Student: A phenylalanine on one of the target's helices sits amid a cluster of binder isoleucines. The target is immunity protein 50 of a polymorphic toxin system from Flavobacteriaceae, and the binder is a nanobody.

Target: MQKSSSSLYRIRKTSWGIWVQISASVENSNQGDKISNNLFFEYKANTTHLTDVEIELLKEGLTWVSSIIEMKINTPTKITLNKIELNHCDYQVEGMFYGIAFWASEHFGFDLPEYQFNYDRKKNKYMFPDLDDKLKKLFTTLYMRSEQFSFK

Starting nanobody: QVQLQESGGGLVQPGGSLRLSCAASGFISSAFPMSWVRQAPGEGREWVSAIIWYIDETYYADSVKGRFTIARDNVKNTLYLLMDSLKSDDTAVYYCARARRIRRGGTEYDIWGQGTQVTVSS

Folding the sequences together gives this model.
Amino acid sequence: MQKSSSSLYRIRKTSWGIWVQISASVENSNQGDKISNNLFFEYKANTTHLTDVEIELLKEGLTWVSSIIEMKINTPTKITLNKIELNHCDYQVEGMFYGIAFWASEHFGFDLPEYQFNYDRKKNKYMFPDLDDKLKKLFTTLYMRSEQFSFK
Amino acid sequence: QVQLQESGGGLVQPGGSLRLSCAASGFISSAFPMSWVRQAPGEGREWVSAIIWYIDETYYADSVKGRFTIARDNVKNTLYLLMDSLKSDDTAVYYCARARRIRRGGTEYDIWGQGTQVTVSS
Repeated sequence: MQKSSSSLYRIRKTSWGIWVQISASVENSNQGDKISNNLFFEYKANTTHLTDVEIELLKEGLTWVSSIIEMKINTPTKITLNKIELNHCDYQVEGMFYGIAFWASEHFGFDLPEYQFNYDRKKNKYMFPDLDDKLKKLFTTLYMRSEQFSFK
Repeated sequence: QVQLQESGGGLVQPGGSLRLSCAASGFISSAFPMSWVRQAPGEGREWVSAIIWYIDETYYADSVKGRFTIARDNVKNTLYLLMDSLKSDDTAVYYCARARRIRRGGTEYDIWGQGTQVTVSS
């Protein structure tokens, strides 16, 4: 098993796409944020300035495939996110969720579970129905919608 | 460098239309809540509109609902404010701003543009 690897998650059906390259490493450790029984996650503070939504989507992406990863590991295992590379013209935050899951699928050697996505021409946006409620829930957790935006 | 640059302001007659643009550089603006805020002469800043693109949500102040539309071109990393049925009360400097945190009592904005002047007069 490689200790480090990089994977590119890419969708491009039109002039709009999603391009997320993840570089991460694996070691025996129980340090970091717990994802599942034997799986832990850490990102290096000096590699990427991620929003809270993006960090949670990375963790949720690993959670989505964690039962499969657990079948591939025997000891407490930590995934360290070393680098994320983005194309500013081809990015949606859902790329964090599926990008790290895809990285894990390549690193640990499994096929991603099936998921639905389609392209909405009016919005010029890829839609991921399986994540819609999760994204709205994450926003609600970060912001109480009882008030309009106001100037600080 | 992280930057916001507004453009598209000008002089227009009442009932007219304008489209404002806000080009973002150095960050991916679709990952943040983004707002338009305006300041009329001698007044404080007034929030106008916001978009949270990744959940498909747009918001408008009551004073502009039905007349203004906030939109985004993701390929260009650019935010727009389409202003129709302009009134003299819409005369202001218009700023775009990036929200850092959205809280119950208000929004913290950490990046502001320099503004573009909109003047509505006959």

How do they meet?

Tutor: All structures and binding effects here are computed, not measured. Numbering is sequential along each chain. That phenylalanine is target F139, contacted by binder I52 and I55 in CDR2 and I102 in CDR3. Binder W53 rests against target Q92 and K125, and binder D56 forms salt bridges with target K123 and K125. In CDR1, I28 lies against target L86, H88 and Y91.

Student: Is G26P+G105K harmful or helpful to the complex?

Tutor: Very harmful, by prediction. Binder G26 in CDR1 has no steady target contact, and G105 in CDR3 only grazes target S150. The variant has no reliable pose. Losing glycine's flexibility may disturb a loop, but neither change can be singled out.

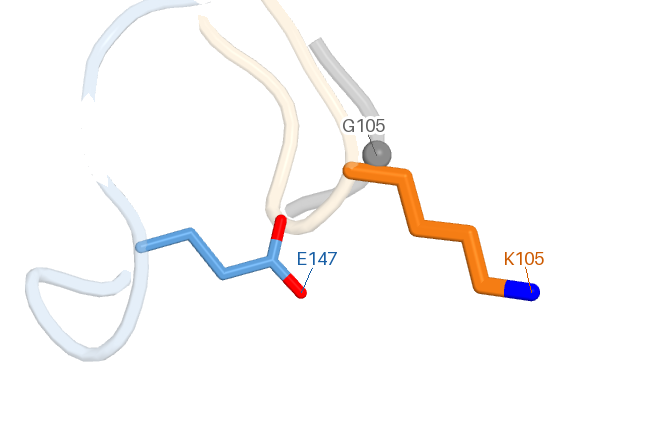
G105K laid onto the earlier pose near target E147, with the old side chain gray, the new one orange and target residues blue. The close-ups each come from a single predicted structure, whose polar contacts are dashed; a bond that most other predictions lack is treated as absent in the text.

Student: How does G105H compare in affinity with the best design so far?

Tutor: It is predicted to match closely, so the starting design stays. The histidine brushes target S150 and K152, adding little to glycine's faint contact. Position 105 apparently does not require glycine.

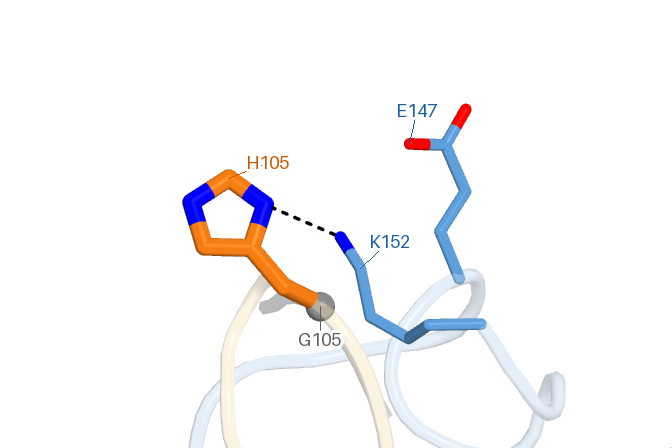
G105H with target E147 and K152.

Student: True or false: A99V+I102F weakens binding.

Tutor: False, predicted binding is stronger, and both CDR3 changes carry forward. Binder F102 keeps isoleucine's contacts with target F139 and Y143, trades F149 for F151, and adds a hydrogen bond between its backbone and that of Y143. Binder V99 just reaches Y143, where alanine has no steady contact. A ring plausibly suits this aromatic patch, though the trial isolates neither change.

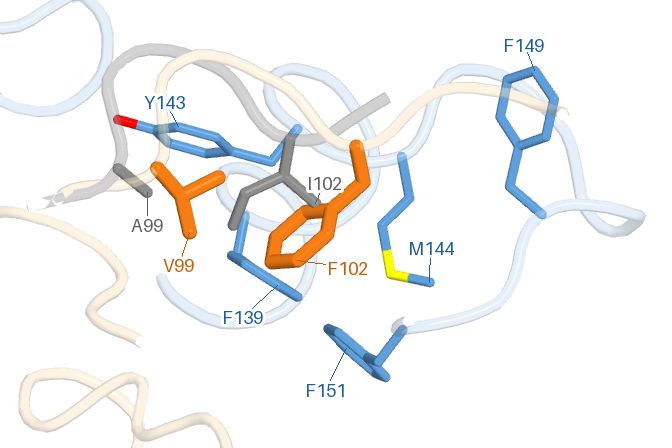
A99V+I102F with target F139, Y143, F149 and F151.

Student: Is I55F a gain or a loss for binding?

Tutor: A large predicted loss. Binder I55 fits against L135, K136 and F139 on a target helix, and with phenylalanine the nanobody cannot be placed confidently. The ring is probably too bulky for that spot.

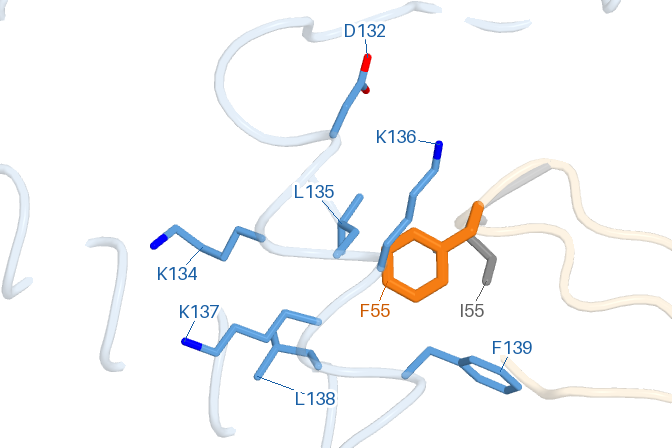
I55F laid onto the earlier pose, with target L135, K136 and F139.

Student: Would A31G+R103G help or hurt the interaction?

Tutor: Hurt, the predictions say. In CDR1, A31 lightly touches target T51, E54 and V93, and glycine exchanges E54 for Y143. In CDR3, R103 skims target F149, whereas G103 makes a backbone hydrogen bond with target S150. These contacts do not explain the loss, though extra glycines may loosen the loops.

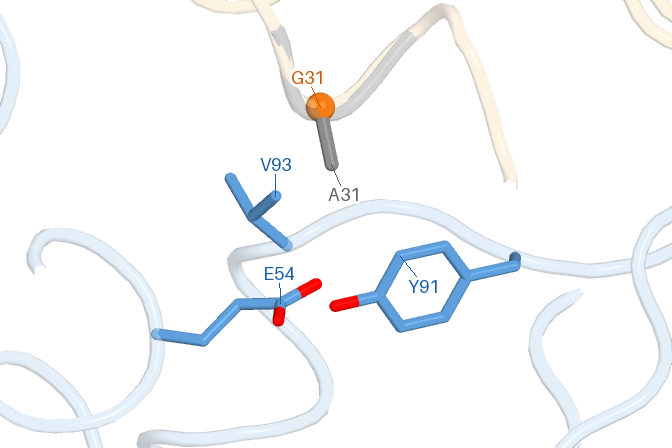
A31G with target E54, Y91 and V93.

Student: Gain, loss or no change from S30T+F102Q?

Tutor: A computed loss. Binder position 30 in CDR1 loses its faint contact with target Y91. Binder Q102 still meets target Y143 and hydrogen-bonds to the M144 backbone, but gives up F139 and F151. The pose shifts, creating contacts elsewhere while pulling binder I28 off its patch. Removing the ring is a plausible cause, though not an isolated one.

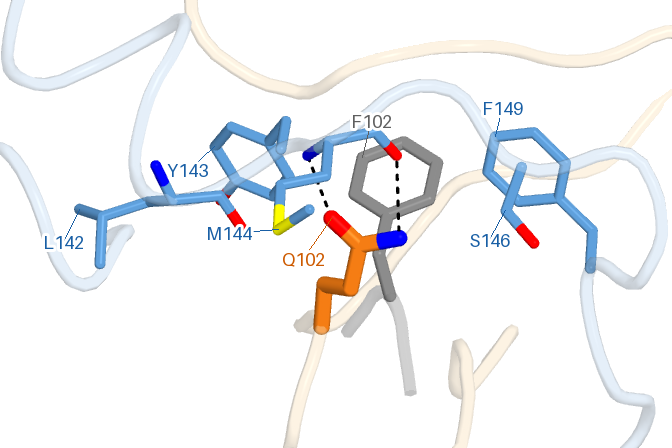
F102Q with target Y143, M144 and F149, the old binder laid onto the new pose.

Student: Is P33Y+F102Y harmful or helpful?

Tutor: It is predicted to be severely harmful. Binder P33 in CDR1 and F102 both lean on target Y143, and the variant yields no trustworthy pose. Enlarging both may crowd that tyrosine, but either change alone could be responsible.

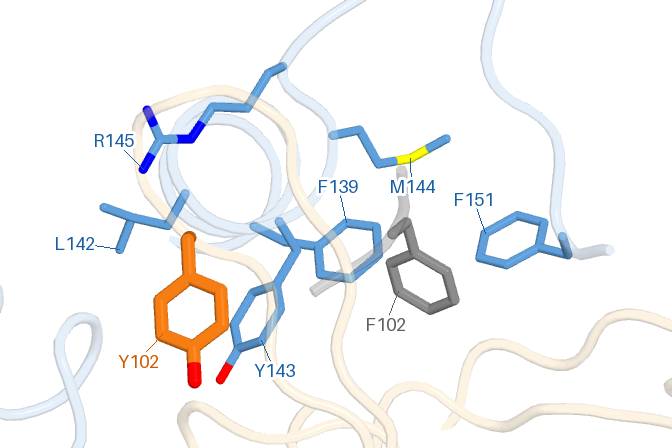
F102Y laid onto the earlier pose, with target F139, Y143 and F151.

Student: How does S30W+F102I compare with the best design so far?

Tutor: Its predicted affinity falls far short, and its placement is uncertain. Binder position 102 loses the ring that meets target F139, Y143 and F151, while a small serine beside target Y91 becomes very bulky. The starting design accommodates I102, so the tryptophan is suspect, but it is not tested alone.

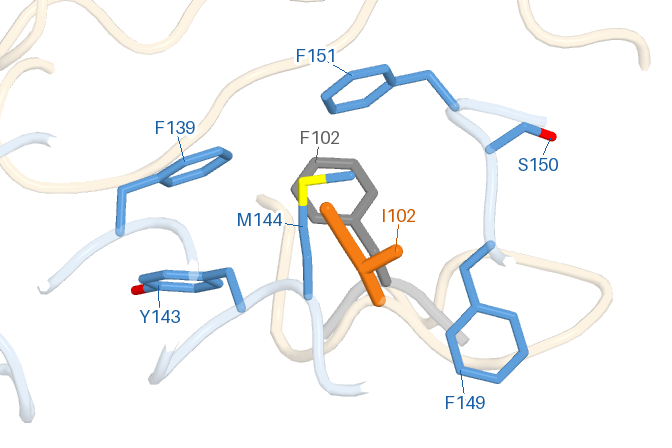
F102I laid onto the earlier pose, with target F139, Y143, F149 and F151.

Student: True or false: F32Y weakens binding.

Tutor: False, modelled binding strengthens, and F32Y is kept. Either ring at this CDR1 position sits against target T51, so the contacts do not explain the gain. The added hydroxyl may suit the polar surroundings.

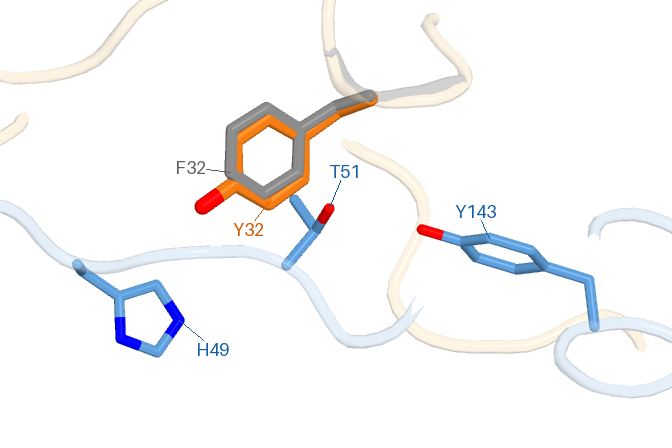
F32Y with target H49, T51 and Y143.

Student: Is R100L a gain or a loss?

Tutor: A wash in the predictions, so R100 stays. Both side chains at this CDR3 position only graze target Y143. Binder R104 picks up a contact with target Q148, without evident benefit.

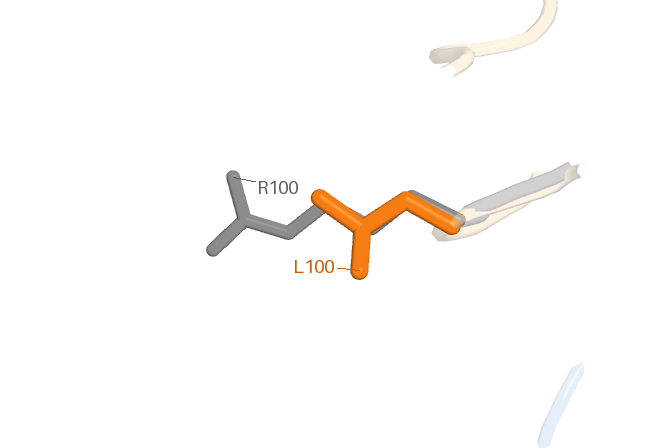
R100L, with no target residue near enough to draw.

Student: Would Y32L help or hurt?

Tutor: It is expected to hurt badly. Binder Y32 lies against target T51, and the leucine variant has no dependable pose. Since phenylalanine and tyrosine both fit, the position seems to need a flat ring rather than simply a hydrophobic group.

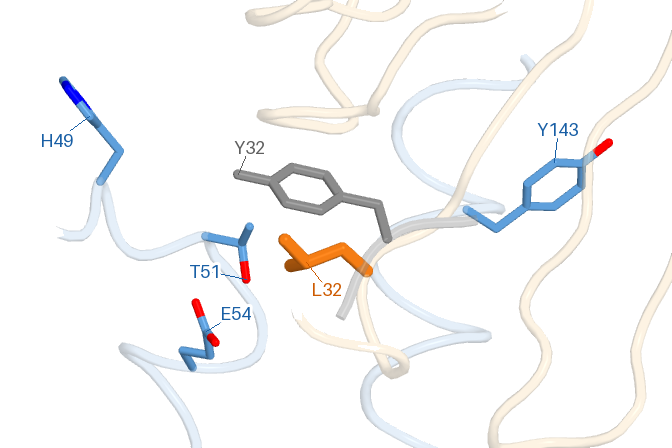
Y32L with target H49, T51, E54 and Y143.

Student: Gain, loss or no change from E57K?

Tutor: A predicted gain, and it joins the best design so far. Binder E57 in CDR2 brushes target K136, while K57 has no lasting target contact. Elsewhere, binder framework residues N74 and V75 gain backbone hydrogen bonds to target H88. Local charge does not explain the result, since glutamate should suit a nearby lysine, so the effect may be indirect.

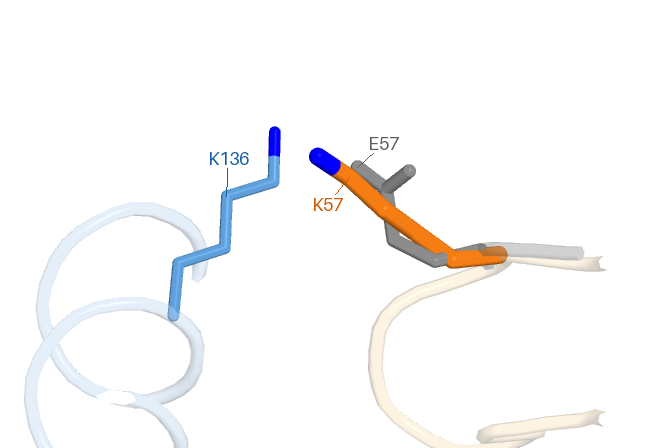
E57K with target K136.

Student: Is S30G harmful or helpful?

Tutor: Neither; it is computed as roughly neutral and is not kept. The slight contact with target Y91 disappears. Binder N74, V75 and N77 lose interactions with target H88, while N74 gains hydrogen bonds to target N124, which may compensate.

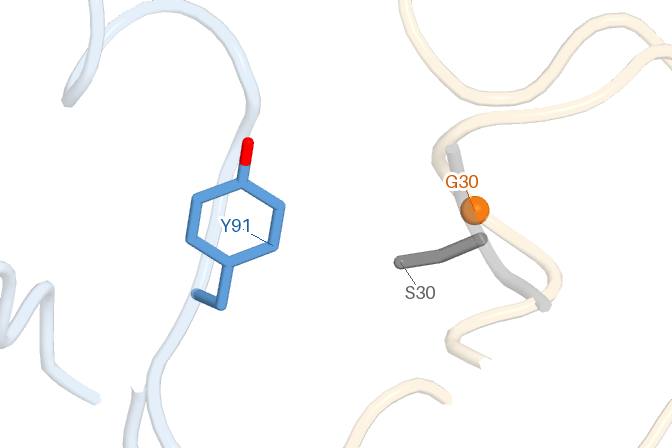
S30G with target Y91.

Student: How does T107Y compare with the best design so far?

Tutor: It falls far short in predicted affinity. In CDR3, T107 hydrogen-bonds to the backbone of target F151 and K152. Tyrosine instead lies against target Y143 and F149. The pose shifts, and binder A50 and Y59 lose target F151. The small threonine probably helps hold the target's tail in place.

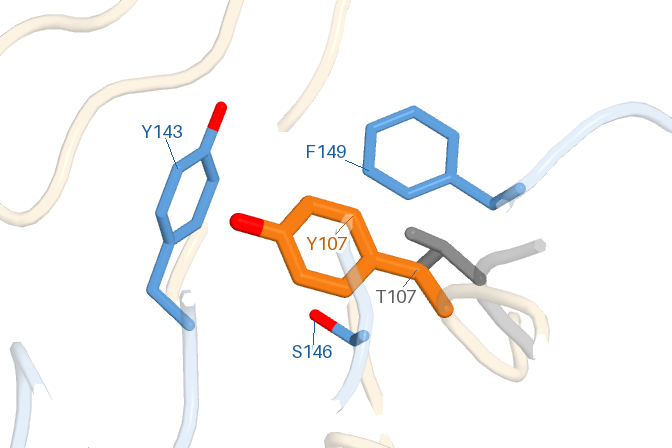
T107Y with target Y143, S146 and F149, the old binder laid onto the new pose.

Student: True or false: A31V weakens binding.

Tutor: True, as modelled. Binder A31 only skims target T51, E54, Y91 and V93. Valine presses against T51, Y91 and V93, but binder N74 loses its hydrogen bond to target H88. The added bulk may nudge the nanobody out of position, so closer packing need not help.

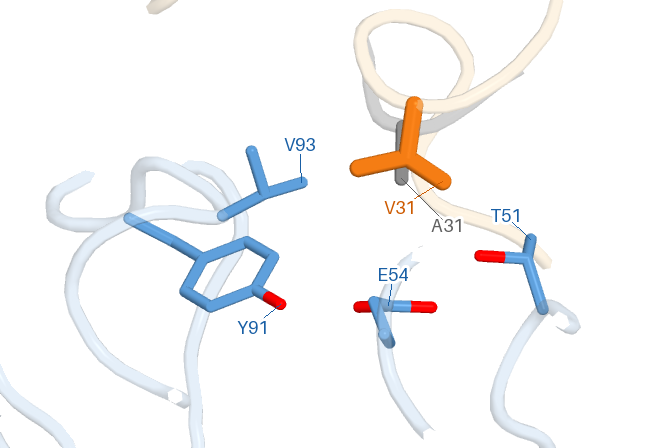
A31V with target T51, E54, Y91 and V93.

Student: Which design ranks highest overall?

Tutor: The one carrying F32Y+E57K+A99V+I102F. It is predicted to bind far better than the start, with a confidently modelled interface.

Final nanobody: QVQLQESGGGLVQPGGSLRLSCAASGFISSAYPMSWVRQAPGEGREWVSAIIWYIDKTYYADSVKGRFTIARDNVKNTLYLLMDSLKSDDTAVYYCARVRRFRRGGTEYDIWGQGTQVTVSS

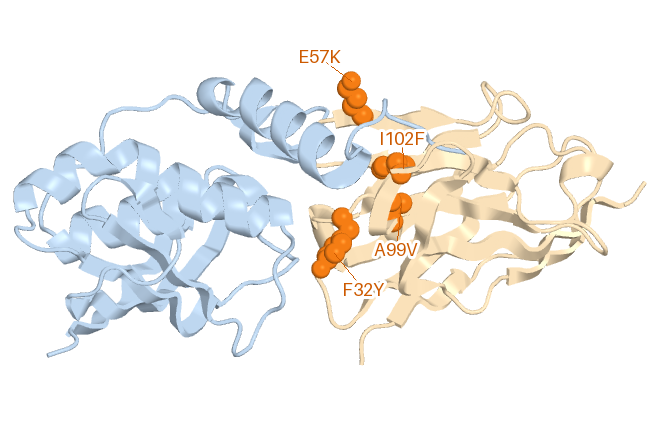
The whole final complex, with the target pale blue, the binder pale orange and the side chains that differ from the start as orange spheres.

Student: What does this target want from a binder?

Tutor: The predictions favor hydrophobic cover for target F139, Y143, F149 and F151. Binder F102, favored together with V99, supplies it alongside P33, I52, Y54 and Y59. Binder position 55 prefers isoleucine to phenylalanine, 32 an aromatic ring, best as tyrosine, and 107 a small polar threonine beside the target's tail. Alanine suits 31, and lysine outranks glutamate at 57. Binder I28, W53 and D56, plus framework contacts with target W16, H88 and F151, extend the interface, though no trial tests them directly.

The predictions disfavor extra bulk at binder positions 31, 55 and 107, and leucine at 32. Every variant replacing F102 also fares worse, although each carries a second change.